A phenylalanine projects from a helix of the target, an anti-sigma regulatory factor (Ser/Thr protein kinase) from Shewanella, in a site that mixes hydrophobic and charged side chains. Facing it is a three-helix minibinder of 63 residues. All structures and binding outcomes here are computed, and none comes from an experiment.

Target sequence: MNSIQLNLSQKIWSSKLLCAELEQFLQQNSVRTQQRFKVITCILEALSNVLEHTDSHLEQIVVILHCDQEIITIDLLDNSPYTPIDDQVDCPSPFSLSGRGLWIIQNWMDQMRFQASVAGTHLRLSLLR

Starting binder: MTRAEARAQRLKNAIDWAAESDPDAEEIVVSLFEELIAGIPEDREFARELIRYVRRVFAAARQ

Structure prediction before any mutation:
Amino acid sequence: MNSIQLNLSQKIWSSKLLCAELEQFLQQNSVRTQQRFKVITCILEALSNVLEHTDSHLEQIVVILHCDQEIITIDLLDNSPYTPIDDQVDCPSPFSLSGRGLWIIQNWMDQMRFQASVAGTHLRLSLLR
Amino acid sequence: MTRAEARAQRLKNAIDWAAESDPDAEEIVVSLFEELIAGIPEDREFARELIRYVRRVFAAARQ
């Protein structure tokens, strides 16, 4: 069972260093190729959604990636007021700024949950290994 | 750069990285985007453009 907290900065976000860090961690945990791509892509989409829909700065966002033998878990925490993900996620629209990103997450993750946290908003994504 | 363009670029960055780290994963990545085409008919052209990008990048990585 291993966890990593991602270092988020504009420099890392603008470069491929985030993907490299994620890939190294997932490979160290023997996550197969398909799931590594799903996890990396969904983390990028989730971060994009937060940055586009809130006033959060990258340095205020915490991303924790957790792997055990059965499940991969992504926890994204920010300090924005709790807001549910767009209610129209069940019926994606080509004109929704978040629709394609949330649709990707819904299709590639086994669970997506938003909840309030003490400091703001907590998104949890889960993928069964 | 618009928000849509920025999001598309982040997806392309993930594809670039996949090609660099595992050039043999091309069909796995294509299959994941093909699943999205089946589920989102109105975004087929976006997904097809991503698949074309996947093919181009993986082909270049094998050079």
């Amino acid at each position: 069972m291993n966890s990593i907290q991602l270092n988020l900065s504009q420099k890392i976000w603008s470069s491929k260093l985030l993907c490299a860090e994620l890939e190294q961690f997932l490979q160290q945990n023997s996550v197969r190729t398909q799931q590594r791509f799903k996890v990396i892509t969904c983390i990028l989409e989730a971060l994009s959604n937060v940055l586009e829909h809130t006033d959060s700065h990258l340095e205020q966002i915490v991303v924790i990636l957790h792997c055990d033998q059965e499940i991969i878990t992504i926890d994204l925490l920010d300090n924005s007021p709790y807001t549910p993900i767009d209610d129209q996620v069940d019926c994606p629209s080509p004109f929704s700024l978040s629709g394609r990103g949330l649709w990707i997450i819904q299709n590639w993750m086994d669970q997506m949950r938003f909840q309030a946290s003490v400091a703001g908003t907590h998104l949890r994504l889960s993928l069964l290994r | 750069m618009t928000r849509a363009e920025a999001r598309a670029q982040r997806l392309k960055n993930a594809i670039d990285w996949a090609a660099e780290s595992d050039p043999d994963a091309e069909e796995i990545v294509v299959s994941l985007f093909e699943e999205l085409i089946a589920g989102i008919p109105e975004d087929r052209e976006f997904a097809r453009e991503l698949i074309r990008y996947v093919r181009r990048v993986f082909a270049a990585a094998r050079q």

Each variant is compared with the parent sequence, the best design up to that point, and substitutions carry forward only where stated.

Would the binder be predicted to bind better or worse after R3G+D16S+E20H, given that its R3 rests on target E52, while its D16 grazes target K16 and its E20 forms a salt bridge with that lysine? Neither, predicted binding is similar. None of the new residues keeps a steady contact, and binder I15 leaves target F37. The salt bridge seems dispensable, as exposed charge pairs often are.

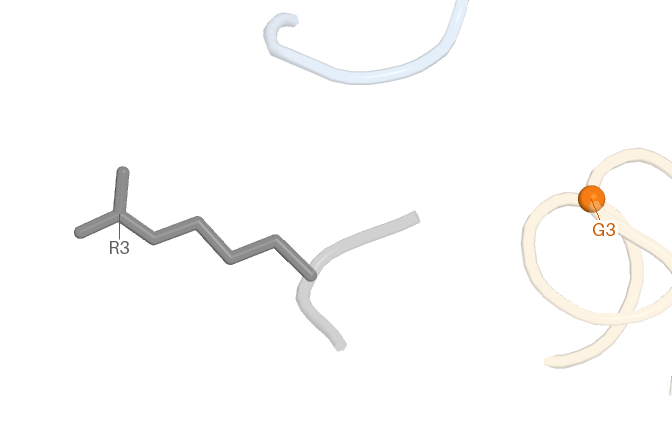
R3G, with the old binder laid onto the new pose, the old side chain gray and the new one orange; target residues, blue in close-ups, are too distant to be drawn. In every panel, a dashed line is a polar contact in that particular model; the text counts only contacts that most of the models share.

Binder L32, in helix 2, lies against target Q34, F37, K38 and W108. Would L32M be expected to disrupt binding? Yes, predicted binding weakens. Methionine touches the same residues, so its flexible, unbranched chain may simply fit them less snugly.

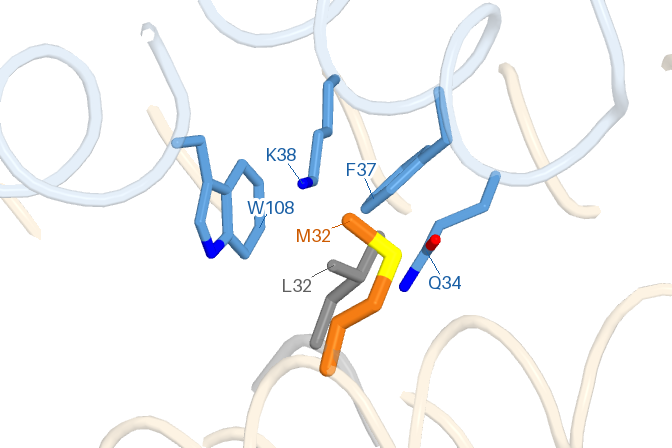
L32M with target Q34, F37, K38 and W108.

Is A25H, at a binder loop position that just brushes target T33, likely to hurt the interaction? Yes, it is expected to hurt. Histidine makes fuller contact with T33, which leaves the loss unexplained.

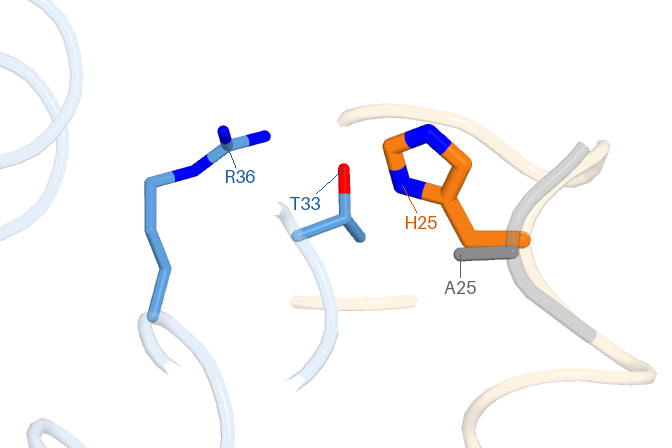
A25H with target T33 and R36.

Binder I15, in helix 1, leans on target F37. Would modelled binding be better or worse after I15W? Far worse, by prediction. The binder can no longer be placed reliably on the target, perhaps because there is no room for an indole ring beside F37.

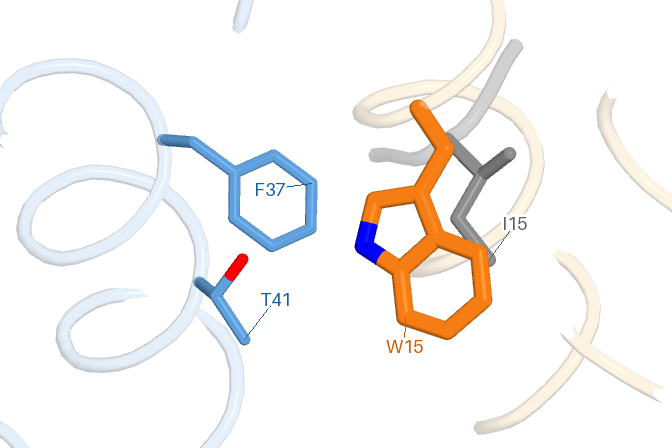
I15W with target F37 and T41.

Binder R10 rests on target W13, binder E42 skims target P94, and binder F46 meets target R100. Would R10F+E42M+F46W disrupt the modelled interaction? No, it enhances predicted binding and becomes the parent sequence. The pose shifts: F10 lies on target L44, L47 and S48, W46 meets P94, and M42 has no steady partner. Binder N13 and A14 gain target S15 and T41 respectively, while binder I15 loses target F37. The new seating may help, but no single substitution can be credited.

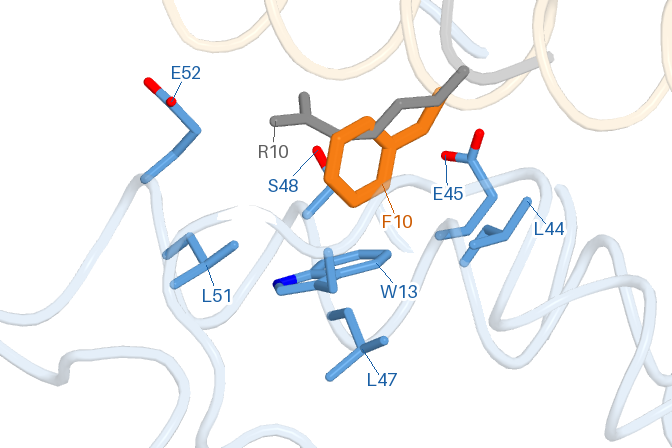
R10F with target W13, L44, L47, S48 and their neighbors.

Binder R7 now lightly touches target E45, S48, G101 and L102, binder E20 pairs with target K16, and binder W46 sits on target P94. Is R7Y+E20D+W46V likely to hurt the interaction? Yes, the predicted loss is large. The binder shifts, with Y7 against target P94 and F95, while D20 and V46 hold nothing steadily. The shorter side chains may fail to reach, though their effects cannot be separated from the tyrosine's.

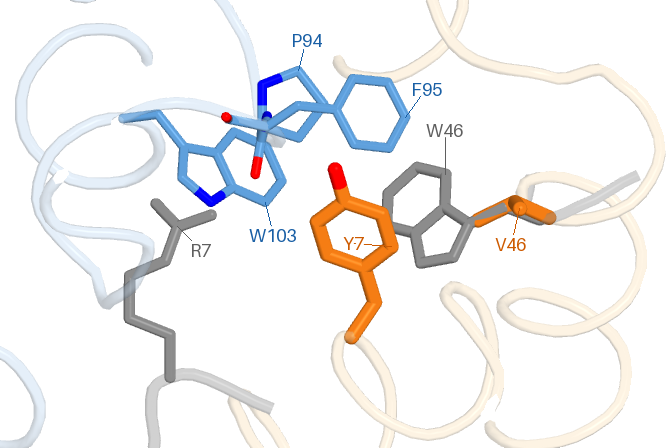
R7Y+W46V with target P94, F95 and W103, the old binder laid onto the new pose.

Would predicted binding be better or worse after W46F alone, which trims the helix 3 ring resting on target P94? Neither, it is computed to be similar. Phenylalanine settles on target R100 instead, suggesting that either aromatic residue can find a partner here.

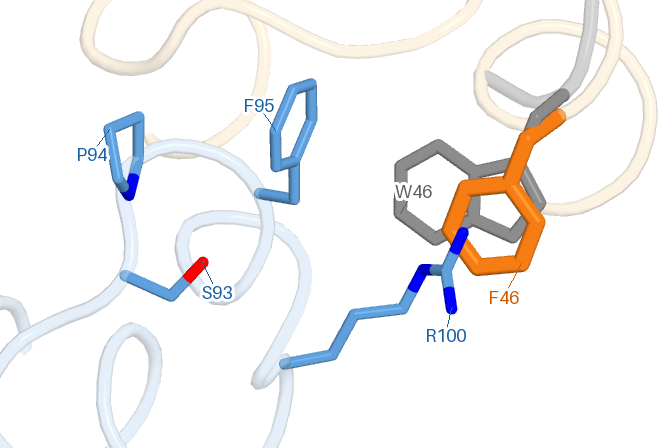
W46F with target S93, P94, F95 and R100.

Would M42I, at a binder loop position with no lasting target contact, be expected to disrupt binding? No, modelled binding looks undisturbed. Isoleucine also stays free of the target, which probably explains the tolerance. New contacts from binder R3, F10 and W17 to target T54, L51 and K16, respectively, bring no clear gain.

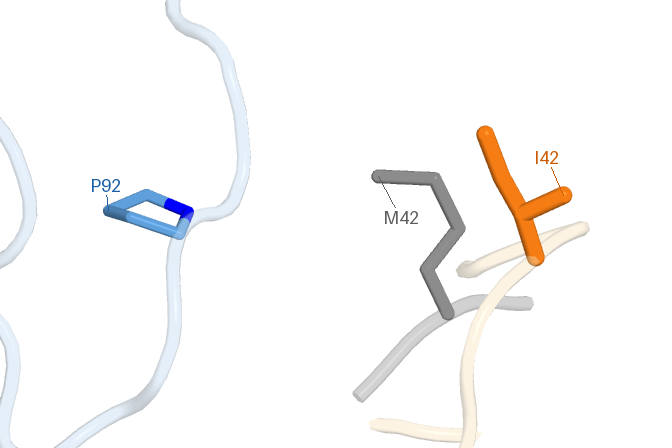
M42I with target P92.

Binder W17, in helix 1, covers target C19, A20 and E23. Is W17V likely to hurt the interaction? No, it is predicted to help, and V17 joins the parent sequence. Valine keeps those partners and adds target K16. Binder I15 regains target F37 and binder F10 reaches target W13, although binder L11 leaves target I104 and binder N13 trades target S15 for K16. A compact side chain may let the helices settle together more comfortably.

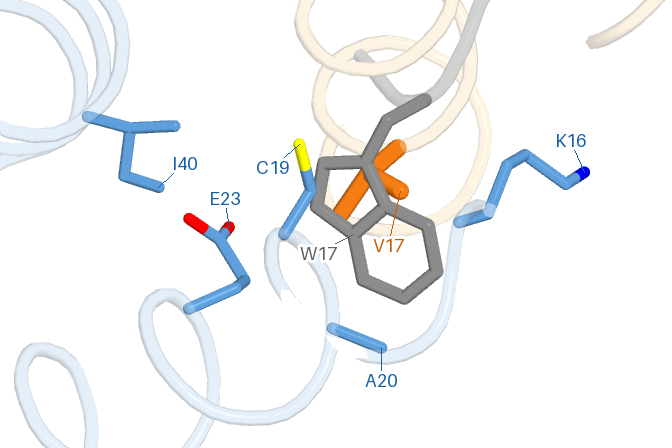
W17V with target K16, C19, A20, E23 and I40.

Would the binder fare better or worse after L32F, which replaces the leucine among target Q34, F37, K38 and W108? Worse, according to the prediction. The ring keeps the same neighbors but may be too broad and rigid for the space between them.

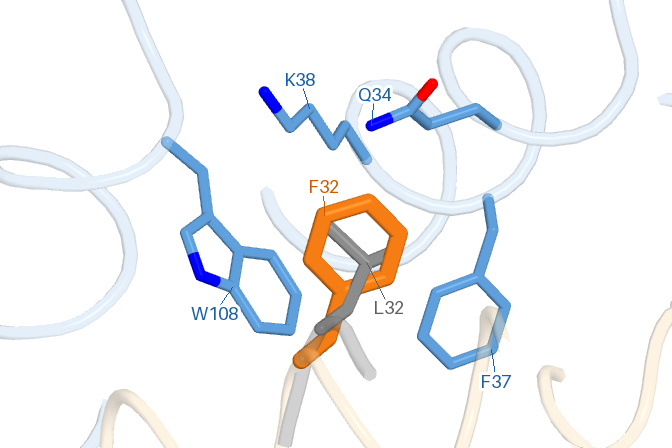
L32F with target Q34, F37, K38 and W108.

Binder A14, in helix 1, has glancing contact with target C19, F37, I40, T41 and L44, and binder V29, in helix 2, presses on F37. Would A14L+V29Y disrupt the modelled interaction? Yes, predicted binding falls sharply. Both new residues touch F37 and L14 also lies against I40, but binder I15 loses F37 and binder S21 loses target E23. Either enlargement, or both, may crowd the interface.

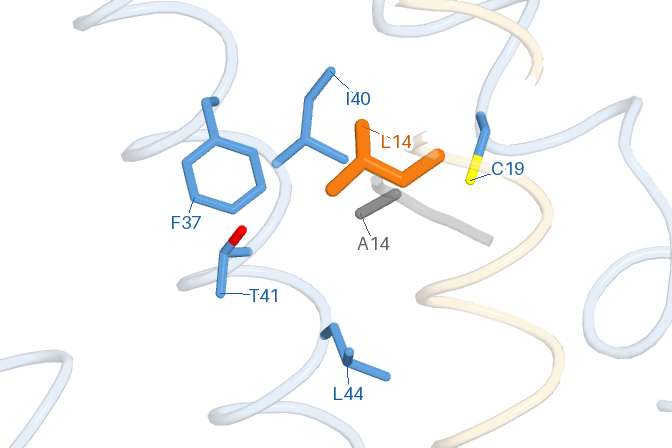
A14L with target C19, F37, I40, T41 and L44.

Binder F10 contacts target W13 and L44, and binder L36, in helix 2, contacts target W103, I104, N107 and W108. Is F10R+L36I likely to hurt? No, binding is expected to improve, and both substitutions enter the parent sequence. R10 keeps W13 and hydrogen bonds to target S48, while I36 keeps W103 and N107. Arginine's long stem and polar tip may suit this mixed patch, though the gain could equally come from isoleucine.

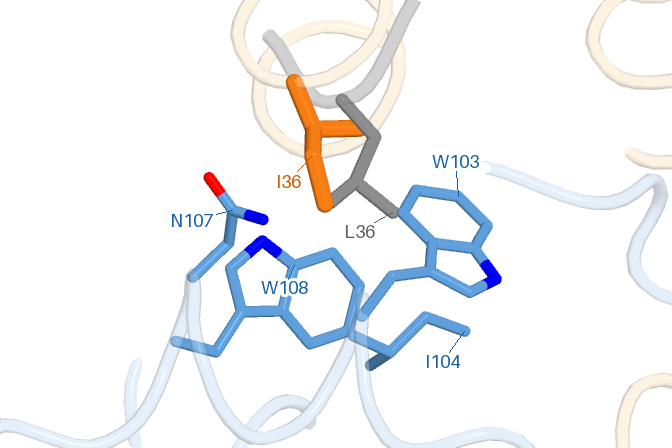
L36I with target W103, I104, N107 and W108.

Binder loop residue D22 nestles against target T33 and hydrogen bonds to it. Would computed binding be better or worse after D22N? Neither, the prediction is about the same. Asparagine loses the packing but retains the hydrogen bond, so the negative charge appears unnecessary.

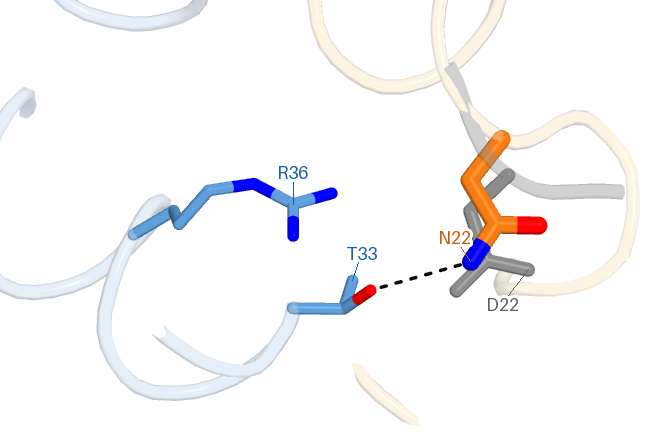
D22N with target T33 and R36.

Binder A4 only just reaches target F95 and L97, while binder V17 lies on target C19, A20 and E23. Would A4V+V17Y be expected to disrupt binding? Yes, modelled binding is far weaker. V4 has no steady contact, and Y17 keeps the valine's partners. Binder R3, N13 and I15 lose their packing against target E52, K16 and F37, respectively. Excess bulk at position 17 would agree with the W17V result, although A4V may contribute.

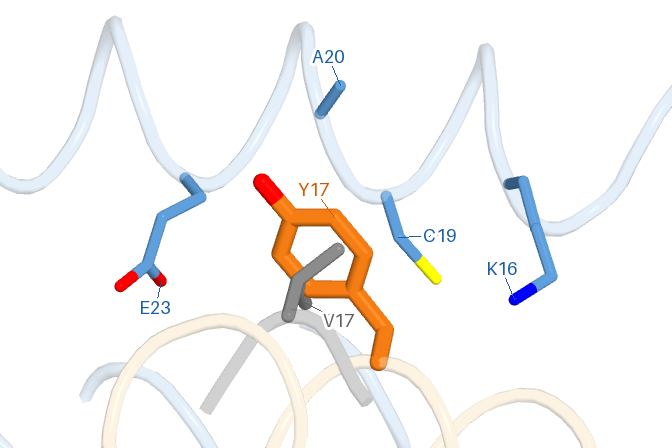
V17Y with target K16, C19, A20 and E23.

Is M42E, which restores a charge at a binder loop position with no steady partner, likely to hurt the interaction? No, it is predicted to help, and E42 is carried forward. Glutamate makes no steady contact either. Elsewhere, binder L11, A25 and I40 gain target T41, T33 and R100, while binder F33 and I36 lose target W108 and N107. The contacts offer no clear explanation, though a charged residue may suit a water-facing loop.

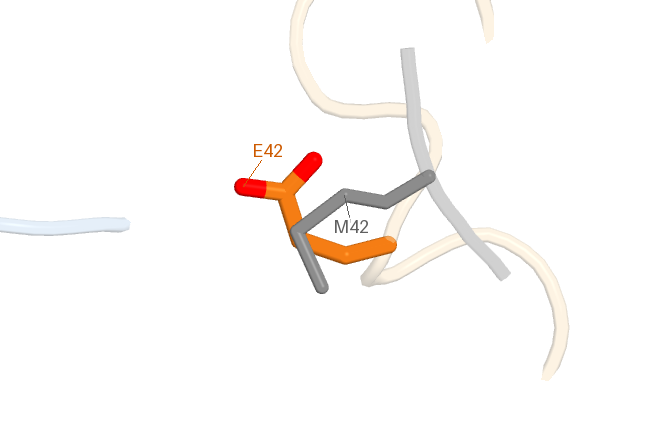
M42E, with the old binder laid onto the new pose and no target residue near enough to draw.

Would predicted binding be better or worse after L32I, which moves the branch point of the side chain facing target Q34, F37, K38 and W108? Worse, as computed. Those contacts persist, binder E35 gains a salt bridge to K38, and binder D22 loses its packing on target T33. Since even an isomer falls short, leucine's exact shape probably matters.

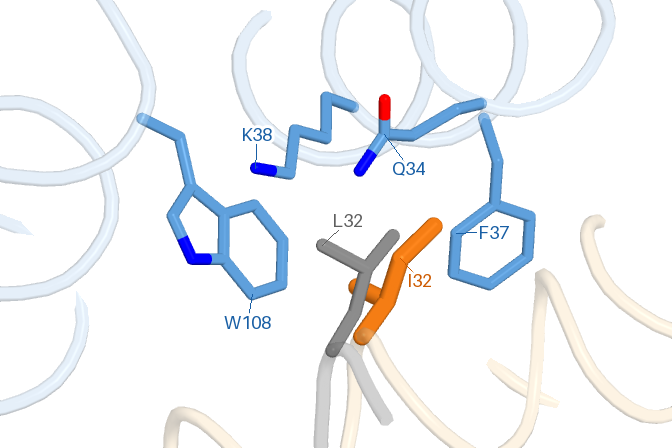
L32I with target Q34, F37, K38 and W108.

Binder A25 now rests on target T33. Would A25R disrupt the modelled interaction? No, predicted binding looks undisturbed. Arginine keeps T33, binder I28 also reaches it, and binder D22 forms a salt bridge with target R36. Size alone cannot explain the histidine result: arginine may bend away where a ring cannot, though the parent sequence also differs.

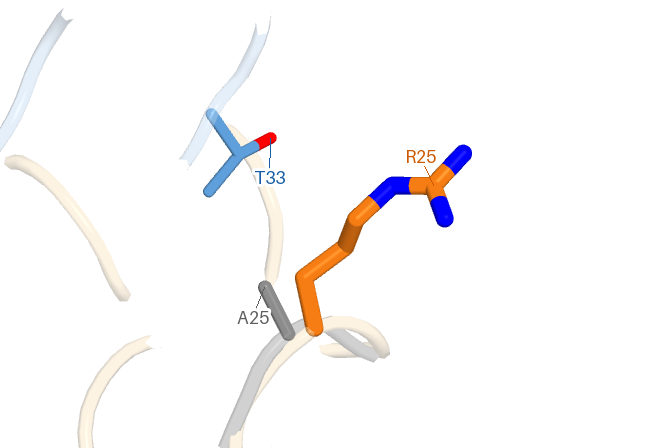
A25R with target T33.

The best design overall is the parent sequence left by M42E. It differs from the start by W17V+L36I+F46W and is predicted to bind far better, with a confidently modelled interface.

Final binder: MTRAEARAQRLKNAIDVAAESDPDAEEIVVSLFEEIIAGIPEDREWARELIRYVRRVFAAARQ

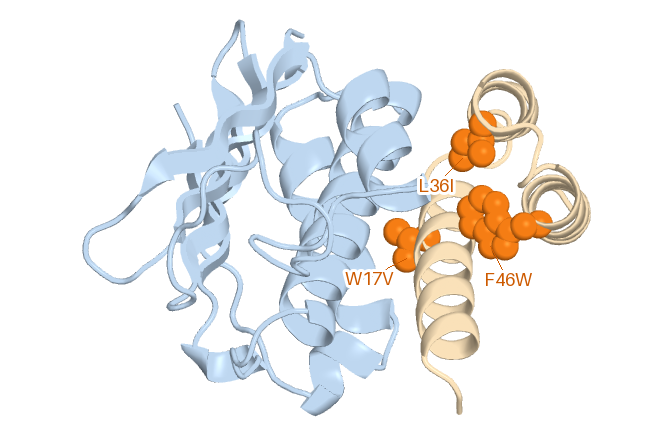
The final complex, with the target pale blue, the binder pale orange and side chains that differ from the start as orange spheres.

The predictions favor a closely fitted hydrophobic cluster around target F37, built from binder I15, V29, L32 and F33, with a small A14 nearby. Leucine is preferred at binder position 32 and compact valine at 17. The best design also sets I36 against target W103, I104 and W108, and R10 against target W13, L44 and S48, though neither is tested alone.

Around this core, binder R3 and R7 pair with target glutamates, and binder D43 with target R100. The predictions accept aspartate or asparagine at binder position 22 and either tryptophan or phenylalanine at 46, and they prefer glutamate to methionine at 42. They disfavor histidine at 25, large rings at 15 or 17, enlarging 14 and 29 together, and replacing L32 with methionine, phenylalanine or isoleucine.